Shaping a nanobody against a DUF4426 domain

A tyrosine on one of the target's strands stands out at this site: CDR1, CDR2 and the framework of the starting nanobody all meet it. The target is a DUF4426 domain-containing protein from an unclassified Oleiphilus, possibly just one domain of it. None of these binders has been made or tested, and all structures and outcomes are computed.

Target sequence: MNSAMIRTLTSLIFLLTTFLSVAANAEKKEVFPGPDGSDYEVHYIAFASTFLDEEVARQYQLVRSRSLGLVNISIIKVDKEGKRKAVGGSVQAEMINEIRQSQFLSFQQVIEGDAIYYLAQLQYREGDLLTFDVTVYPQGGTQPLKLRFTQNFYND

Starting nanobody: QLQLVESGGGLVQAGGSMRLSCAASRNVEQYLVGWHRQAPGKQRELVAKIILFLAGYADSVKGRFTISRDNTKNTVYLQMNSLKVEDTAVYYCAARTPDSSEAYWGQGTQVTVSS

Predicted complex (target, then binder):
């Protein structure tokens, strides 16, 4: 009786572990409650400036180099009907390296049609793992939105 | 998996215009999305690219082609004006993230510019 119960439980555990699936690629965003049943989505990305071509970098007065990267923050308000709109705000970020040295990033706002971007330049060394502590104060919001993410920086 | 489907290709007279669409299965604002083309007997070449609000173009198409993105439709467009016979190719949409060297590719759409 005990041996049959133990084998049954072991088989059930194996069955549960074999049906775990890897989720599809998640979007790089954090979702926060907003006013009146709305949500804020804070979208984030960081990448090496070598991702851009030279003409694009010059057009926006960005420097393309193997030691400079970019961070973009975007704020999307999703109303209770699911309608999505870019919103402005204040964006602050602290960048922290693996030995806990930190600096604050300086963001500039870029408005392109209905989209609003908060773009900052950063300096990195090849292979850095950088942590970003971000605080967003959305226009019309009542609470700061706080998130943290990491990014490795490599040159191809 | 990200899926990309190109449309809008066909036959057009030289000097004409055409708009290609790349419909993505999800939002691609944070992808580097590129239009590439391959003419018969030639290597595939990048034509235009976009990430966020940042766009870039090959020299051969500057001033004639415009890349854009509509995030509400998850679609990237290539507006092609002042078309030349040399623009005849299969046009492919490709997308990758900054932390991956591998791209997702569409199946392509034929563009034929007749004289």
């Amino acid at each position: 009786m005990n041996s049959a119960m133990i084998r049954t439980l072991t088989s059930l555990i194996f069955l549960l572990t074999t049906f775990l699936s890897v989720a599809a690629n998640a979007e790089k965003k954090e979702v926060f409650p907003g006013p009146d049943g709305s949500d804020y989505e804070v979208h984030y990305i960081a990448f090496a400036s070598t991702f851009l071509d030279e003409e694009v970098a010059r057009q926006y007065q960005l420097v393309r180099s193997r030691s400079l990267g970019l961070v973009n923050i975007s704020i999307i308000k999703v109303d209770k009907e699911g309608k999505r709109k870019a919103v402005g705000g204040s964006v602050q970020a602290e960048m922290i390296n693996e030995i806990r040295q930190s600096q604050f990033l300086s963001f500039q706002q870029v408005i392109e049609g209905d989209a609003i971007y908060y773009l900052a330049q950063l300096q990195y060394r090849e292979g850095d793992l950088l942590t970003f502590d971000v605080t967003v104060y959305p226009q019309g919001g009542t609470q700061p939105l706080k998130l943290r993410f990491t990014q490795n920086f490599y040159n191809d | 998996q990200l899926q990309l489907v190109e449309s809008g290709g066909g036959l057009v007279q030289a000097g004409g215009s055409m708009r290609l669409s790349c419909a993505a299965s999800r939002n691609v604002e944070q992808y580097l999305v590129g239009w590439h083309r391959q003419a018969p007997g030639k290597q595939r070449e990048l034509v235009a690219k976009i990430i966020l609000f940042l766009a870039g173009y090959a020299d051969s198409v500057k001033g004639r082609f415009t890349i854009s993105r509509d995030n509400t439709k998850n679609t990237v467009y290539l507006q092609m004006n002042s078309l030349k016979v040399e623009d005849t190719a299969v046009y492919y949409c490709a997308a990758r993230t900054p932390d991956s060297s591998e791209a997702y590719w569409g199946q392509g759409t034929q563009v034929t510019v007749s004289s």

Numbering runs sequentially along each chain, without an antibody scheme. The tyrosine is target Y117, and the site also offers hydrophobic I45, F47 and F51 and charged K28, D53 and E55. Every change is in the binder. Each mutant is built on and compared with the current lead, initially the starting nanobody.

The P98S mutant is predicted to gain affinity. In CDR3, proline lies against target I45, F47 and F51. Serine keeps the F47 contact and hydrogen-bonds to target Q151 and the A46 backbone, bonds that plausibly outweigh the lost packing. Binder K49 and Y57 gain hydrogen bonds too. This becomes the current lead.

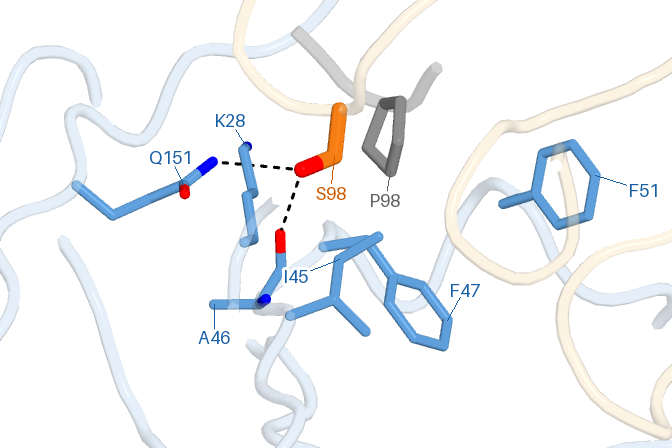
P98S, with the old side chain gray, the new one orange, and target residues including A46, F47 and Q151 blue. Each close-up shows one of several predicted models, with close polar atoms joined by dashes; some don't hold up in repeat predictions, and the text doesn't count them.

L52F is expected to make binding far weaker and is discarded. In CDR2, both side chains touch target I45, F47, N72 and Y117, but the pose shifts and the new bonds from binder K49 and Y57 disappear. The rigid ring may need more room than this spot offers.

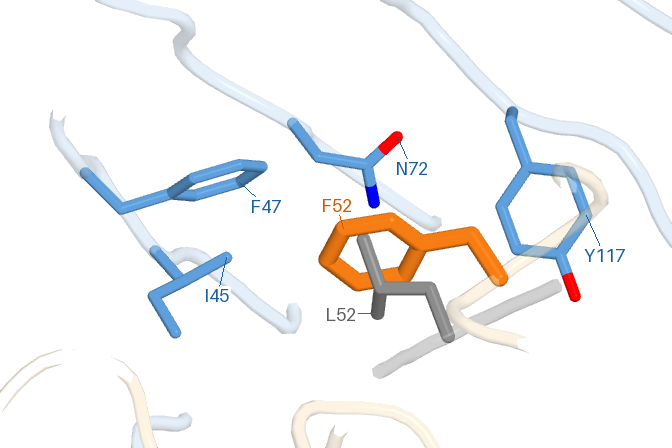
L52F beside target I45, F47, N72 and Y117.

L54M/S98H/S100R is one to drop, with weaker predicted binding. Methionine in CDR2 keeps target L52 and Y60 but loses F47. Histidine trades serine's hydrogen bonds for packing against target F47 and F51, while position 100 finds no stable partner either way. The pose moves, and no single change can be blamed.

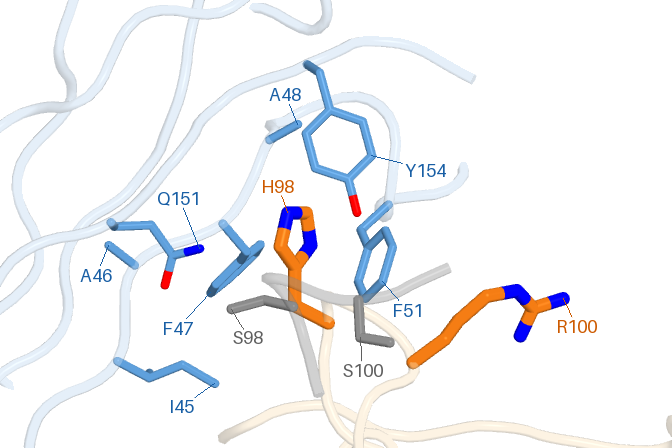
S98H and S100R with target A46, F47, F51, Q151 and Y154.

Between the current lead and K49F, the lead is by far the better predicted binder. The CDR2 lysine forms a salt bridge with target D53, rests against F51 and bonds to its backbone. Phenylalanine can supply neither polar interaction, a likely cause, although the mutant cannot be reliably placed on the target.

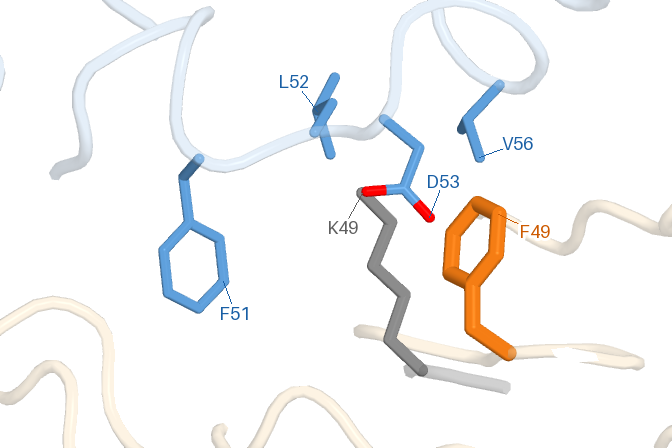
K49F with target F51, L52, D53 and V56.

After D99S, the modelled interface is much less stable, so aspartate stays. Its salt bridge from CDR3 to target K28 gives way to a serine that only grazes K28 and Q151. New packing elsewhere apparently cannot make up for removing the carboxylate.

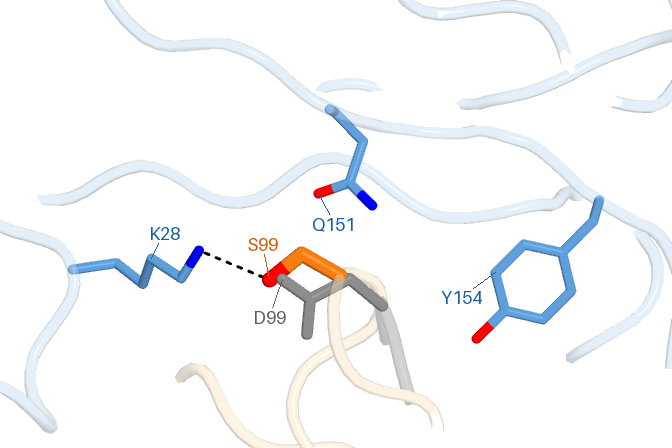
D99S with target K28, Q151 and Y154.

R26L/I51H is predicted to lose a great deal of affinity and is set aside. The CDR1 arginine only brushes target N25 and A26, whereas the CDR2 isoleucine sits against F47 and F51. Polar histidine may suit that hydrophobic patch poorly, but there is no trustworthy pose, and the two changes are not separated.

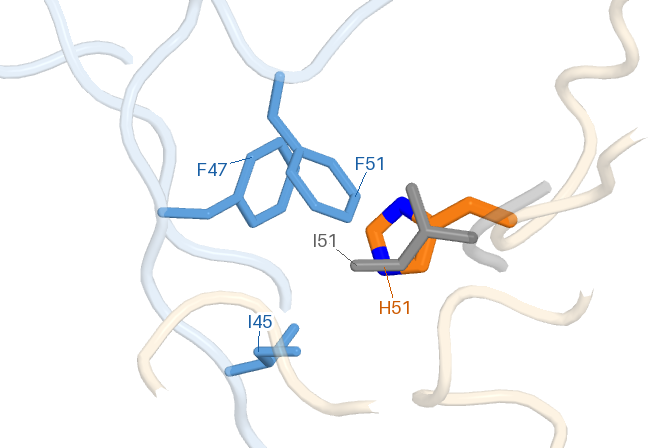
I51H beside target I45, F47 and F51.

L54F/S100T is expected to strengthen binding. Phenylalanine keeps leucine's contacts with target F47, L52 and Y60 and adds V56, L62 and L119, plausibly filling a hydrophobic hollow. Threonine reaches target Y154, where serine had no lasting partner. Either change may offset the loss of the bonds from binder S98 to target A46 and from binder D99 to target K28. Both join the current lead.

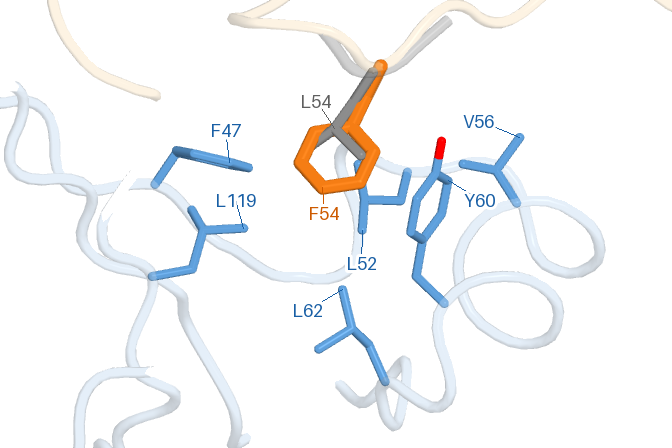
L54F among target F47, L52, V56, Y60, L62 and L119.

I51L/G56P/Y57W is dropped, as its computed binding is far worse. Within CDR2, leucine holds target F47 and F51 but loses I45. Proline presses against target D53, which glycine only skimmed, and tryptophan loses the backbone hydrogen bond that tyrosine made to D53. The pose shifts, perhaps because proline restricts the loop.

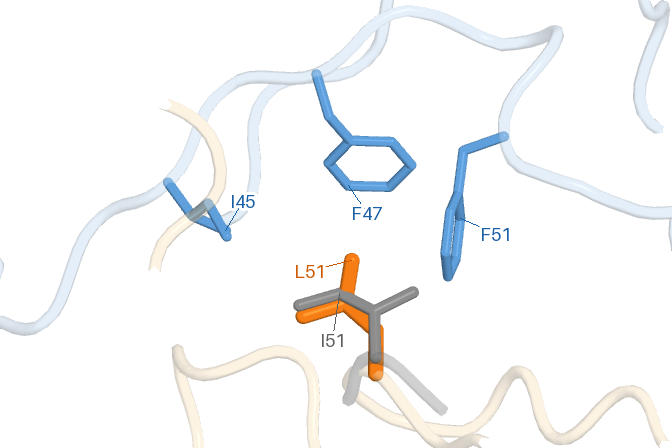
I51L with target I45, F47 and F51.

Of the current lead and I51L/S98P, the prediction strongly prefers the lead. Leucine again loses target I45. Proline covers target I45, F47 and F51, where serine now only grazes Q151, but hydrogen bonds rearrange elsewhere, and binder K49 loses its bond to the target F51 backbone. More packing at one position need not improve the whole interface.

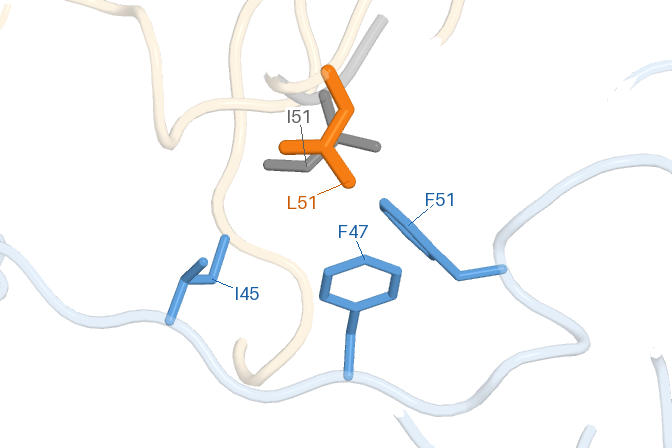
I51L next to target I45, F47 and F51.

With R26N/E29L/I51L, the modelled interface is more stable. Position 26 still touches target E27. L29 gives up glutamate's hydrogen bond to target Y117 and lies against H43, while binder L51 exchanges target I45 for L52. In the shifted pose, binder N27 bonds to target H43 and the E27 and K28 backbones. I51L also appears in two much poorer mutants, so its value may depend on this rearranged CDR1. All three changes enter the current lead.

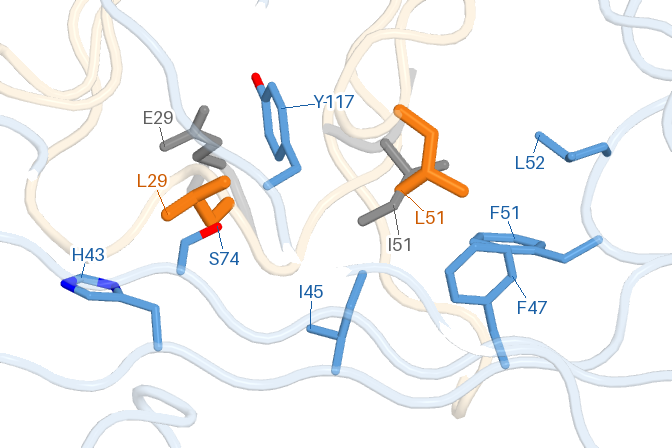
I51L and E29L with target H43, I45, F47, F51, L52 and Y117.

S98V is predicted to keep about the same affinity, and the lead retains serine. Serine here touches target F51, and valine adds I45 and F47, while binder L51 loses target L52. With serine's earlier hydrogen bonds already gone, a small hydrophobic residue seems to serve equally well.

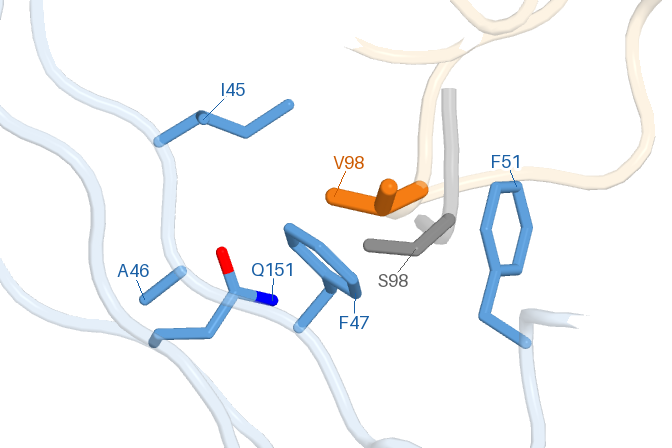
S98V beside target I45, F47 and F51.

L52G is expected to weaken binding greatly and is not kept. Leucine fits against target F47, N72 and Y117, whereas glycine scarcely reaches N72, probably leaving a gap and loosening the loop. Together with L52F, this suggests a narrow size preference.

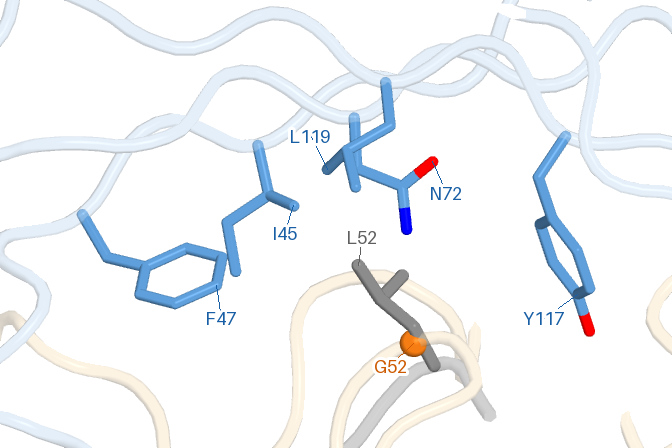
L52G with target F47, N72 and Y117.

Q30N/L51I/F54L is left behind, with poorer computed binding. The shorter CDR1 amide moves its hydrogen bonds from the target A26 and E27 backbones to those of K28 and Y44, and binder N27 loses its bond to target K28. Isoleucine loses target L52, while leucine at 54 keeps target L52 and Y60 and adds L62. These mixed exchanges single out no cause.

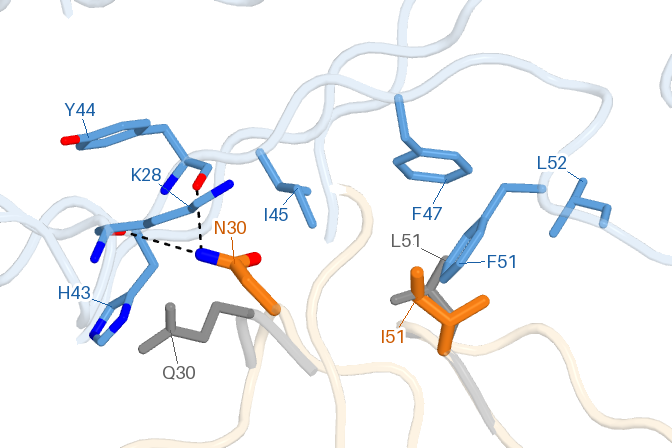
Q30N and L51I, with the old binder laid onto the new pose, near target K28, Y44, F47, F51 and L52.

Of the current lead and N27F/D99E, the lead is much the stronger predicted binder. Phenylalanine cannot reproduce asparagine's hydrogen bonds to target E27, K28 and H43. Glutamate preserves aspartate's charge yet loses target K28 and Q151, suggesting that side-chain length matters. Neither new residue holds a steady contact, and either loss could be costly.

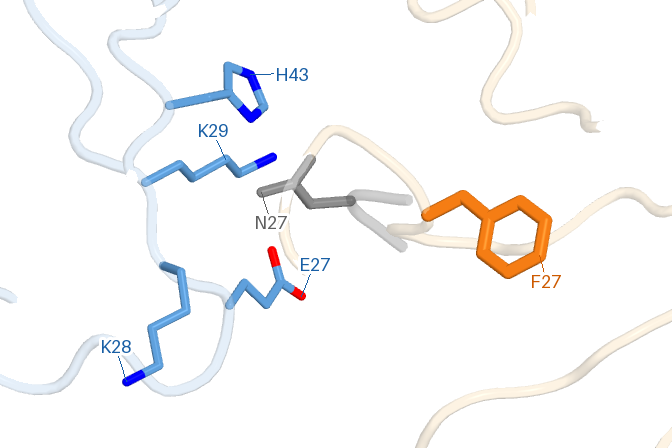
N27F with target E27, K28, K29 and H43.

After Q30G/L32I, the computed interface is far less stable, and the lead stands. Glycine loses glutamine's bonds to the target A26 and E27 backbones and only skims K28 and I45. Binder N27 also loses its bonds to the target backbone. Position 32 touches target F51 either way, so the disrupted CDR1 bonding is the likelier explanation.

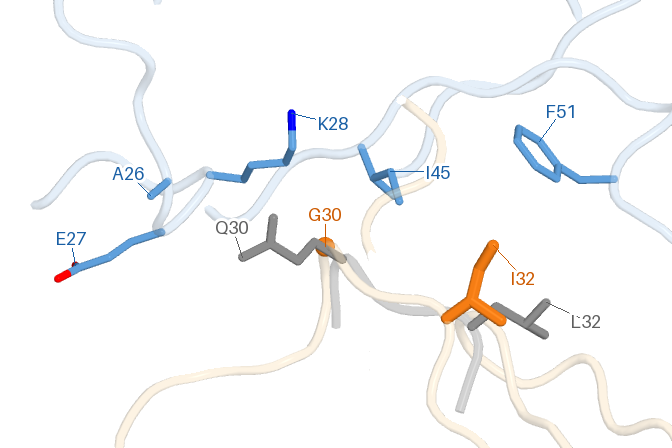
Q30G and L32I with target A26, E27, K28, I45 and F51.

F53V/T97W/S98I is predicted to lose much affinity and is rejected. In CDR2, valine keeps target Y60, V110, E112 and Y117 but falls short of L119. In CDR3, tryptophan meets target E27 and K28, where threonine only brushed F51, and isoleucine adds target I45 and F47. Binder N27 loses its bonds to target E27 and K28, so tryptophan may be crowding CDR1.

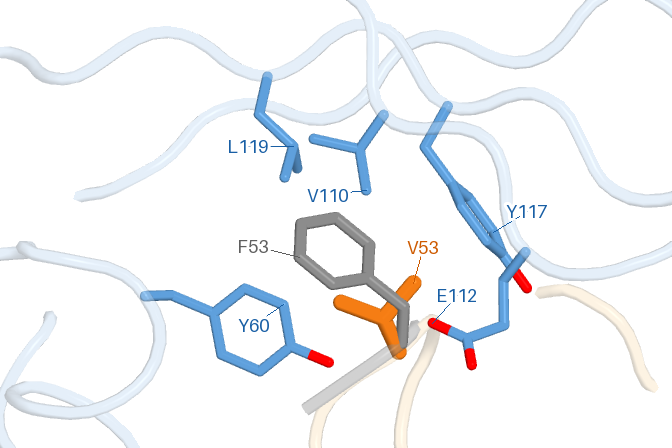
F53V among target Y60, V110, E112, Y117 and L119.

The best design overall carries R26N/E29L/I51L/L54F/P98S/S100T. It is predicted to bind far better than the starting nanobody, with a confidently modelled interface.

Final sequence: QLQLVESGGGLVQAGGSMRLSCAASNNVLQYLVGWHRQAPGKQRELVAKILLFFAGYADSVKGRFTISRDNTKNTVYLQMNSLKVEDTAVYYCAARTSDTSEAYWGQGTQVTVSS

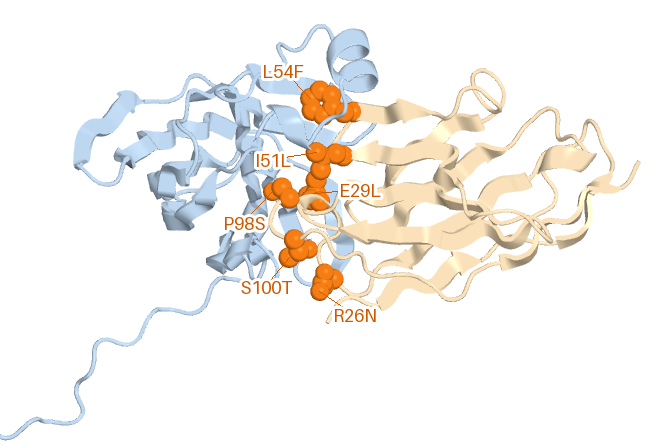
The final complex, with the target pale blue, the binder pale orange and side chains that differ from the start as orange spheres.

The predictions favor a hydrophobic CDR2 at the centre of the interface. Binder L51 covers target F47 and F51, a medium-sized leucine at 52 fits against target F47, N72 and Y117, and aromatic F53 and F54 both meet target Y60. Around this core they favor complementary charges, with binder K49 facing target D53 and binder D99 facing target K28. In CDR1, they favor the amides N27 and Q30, which bond to the target backbone from A26 to K28. Single changes support positions 49, 52 and 99 directly, while the other preferences rest on combined changes.

At binder position 98, the predictions prefer serine to proline and tolerate valine in the final setting. They argue against an aromatic ring or glycine at 52, against removing the charges at 49 and 99, and against changes that strip or crowd the CDR1 hydrogen bonds, even when they add packing elsewhere.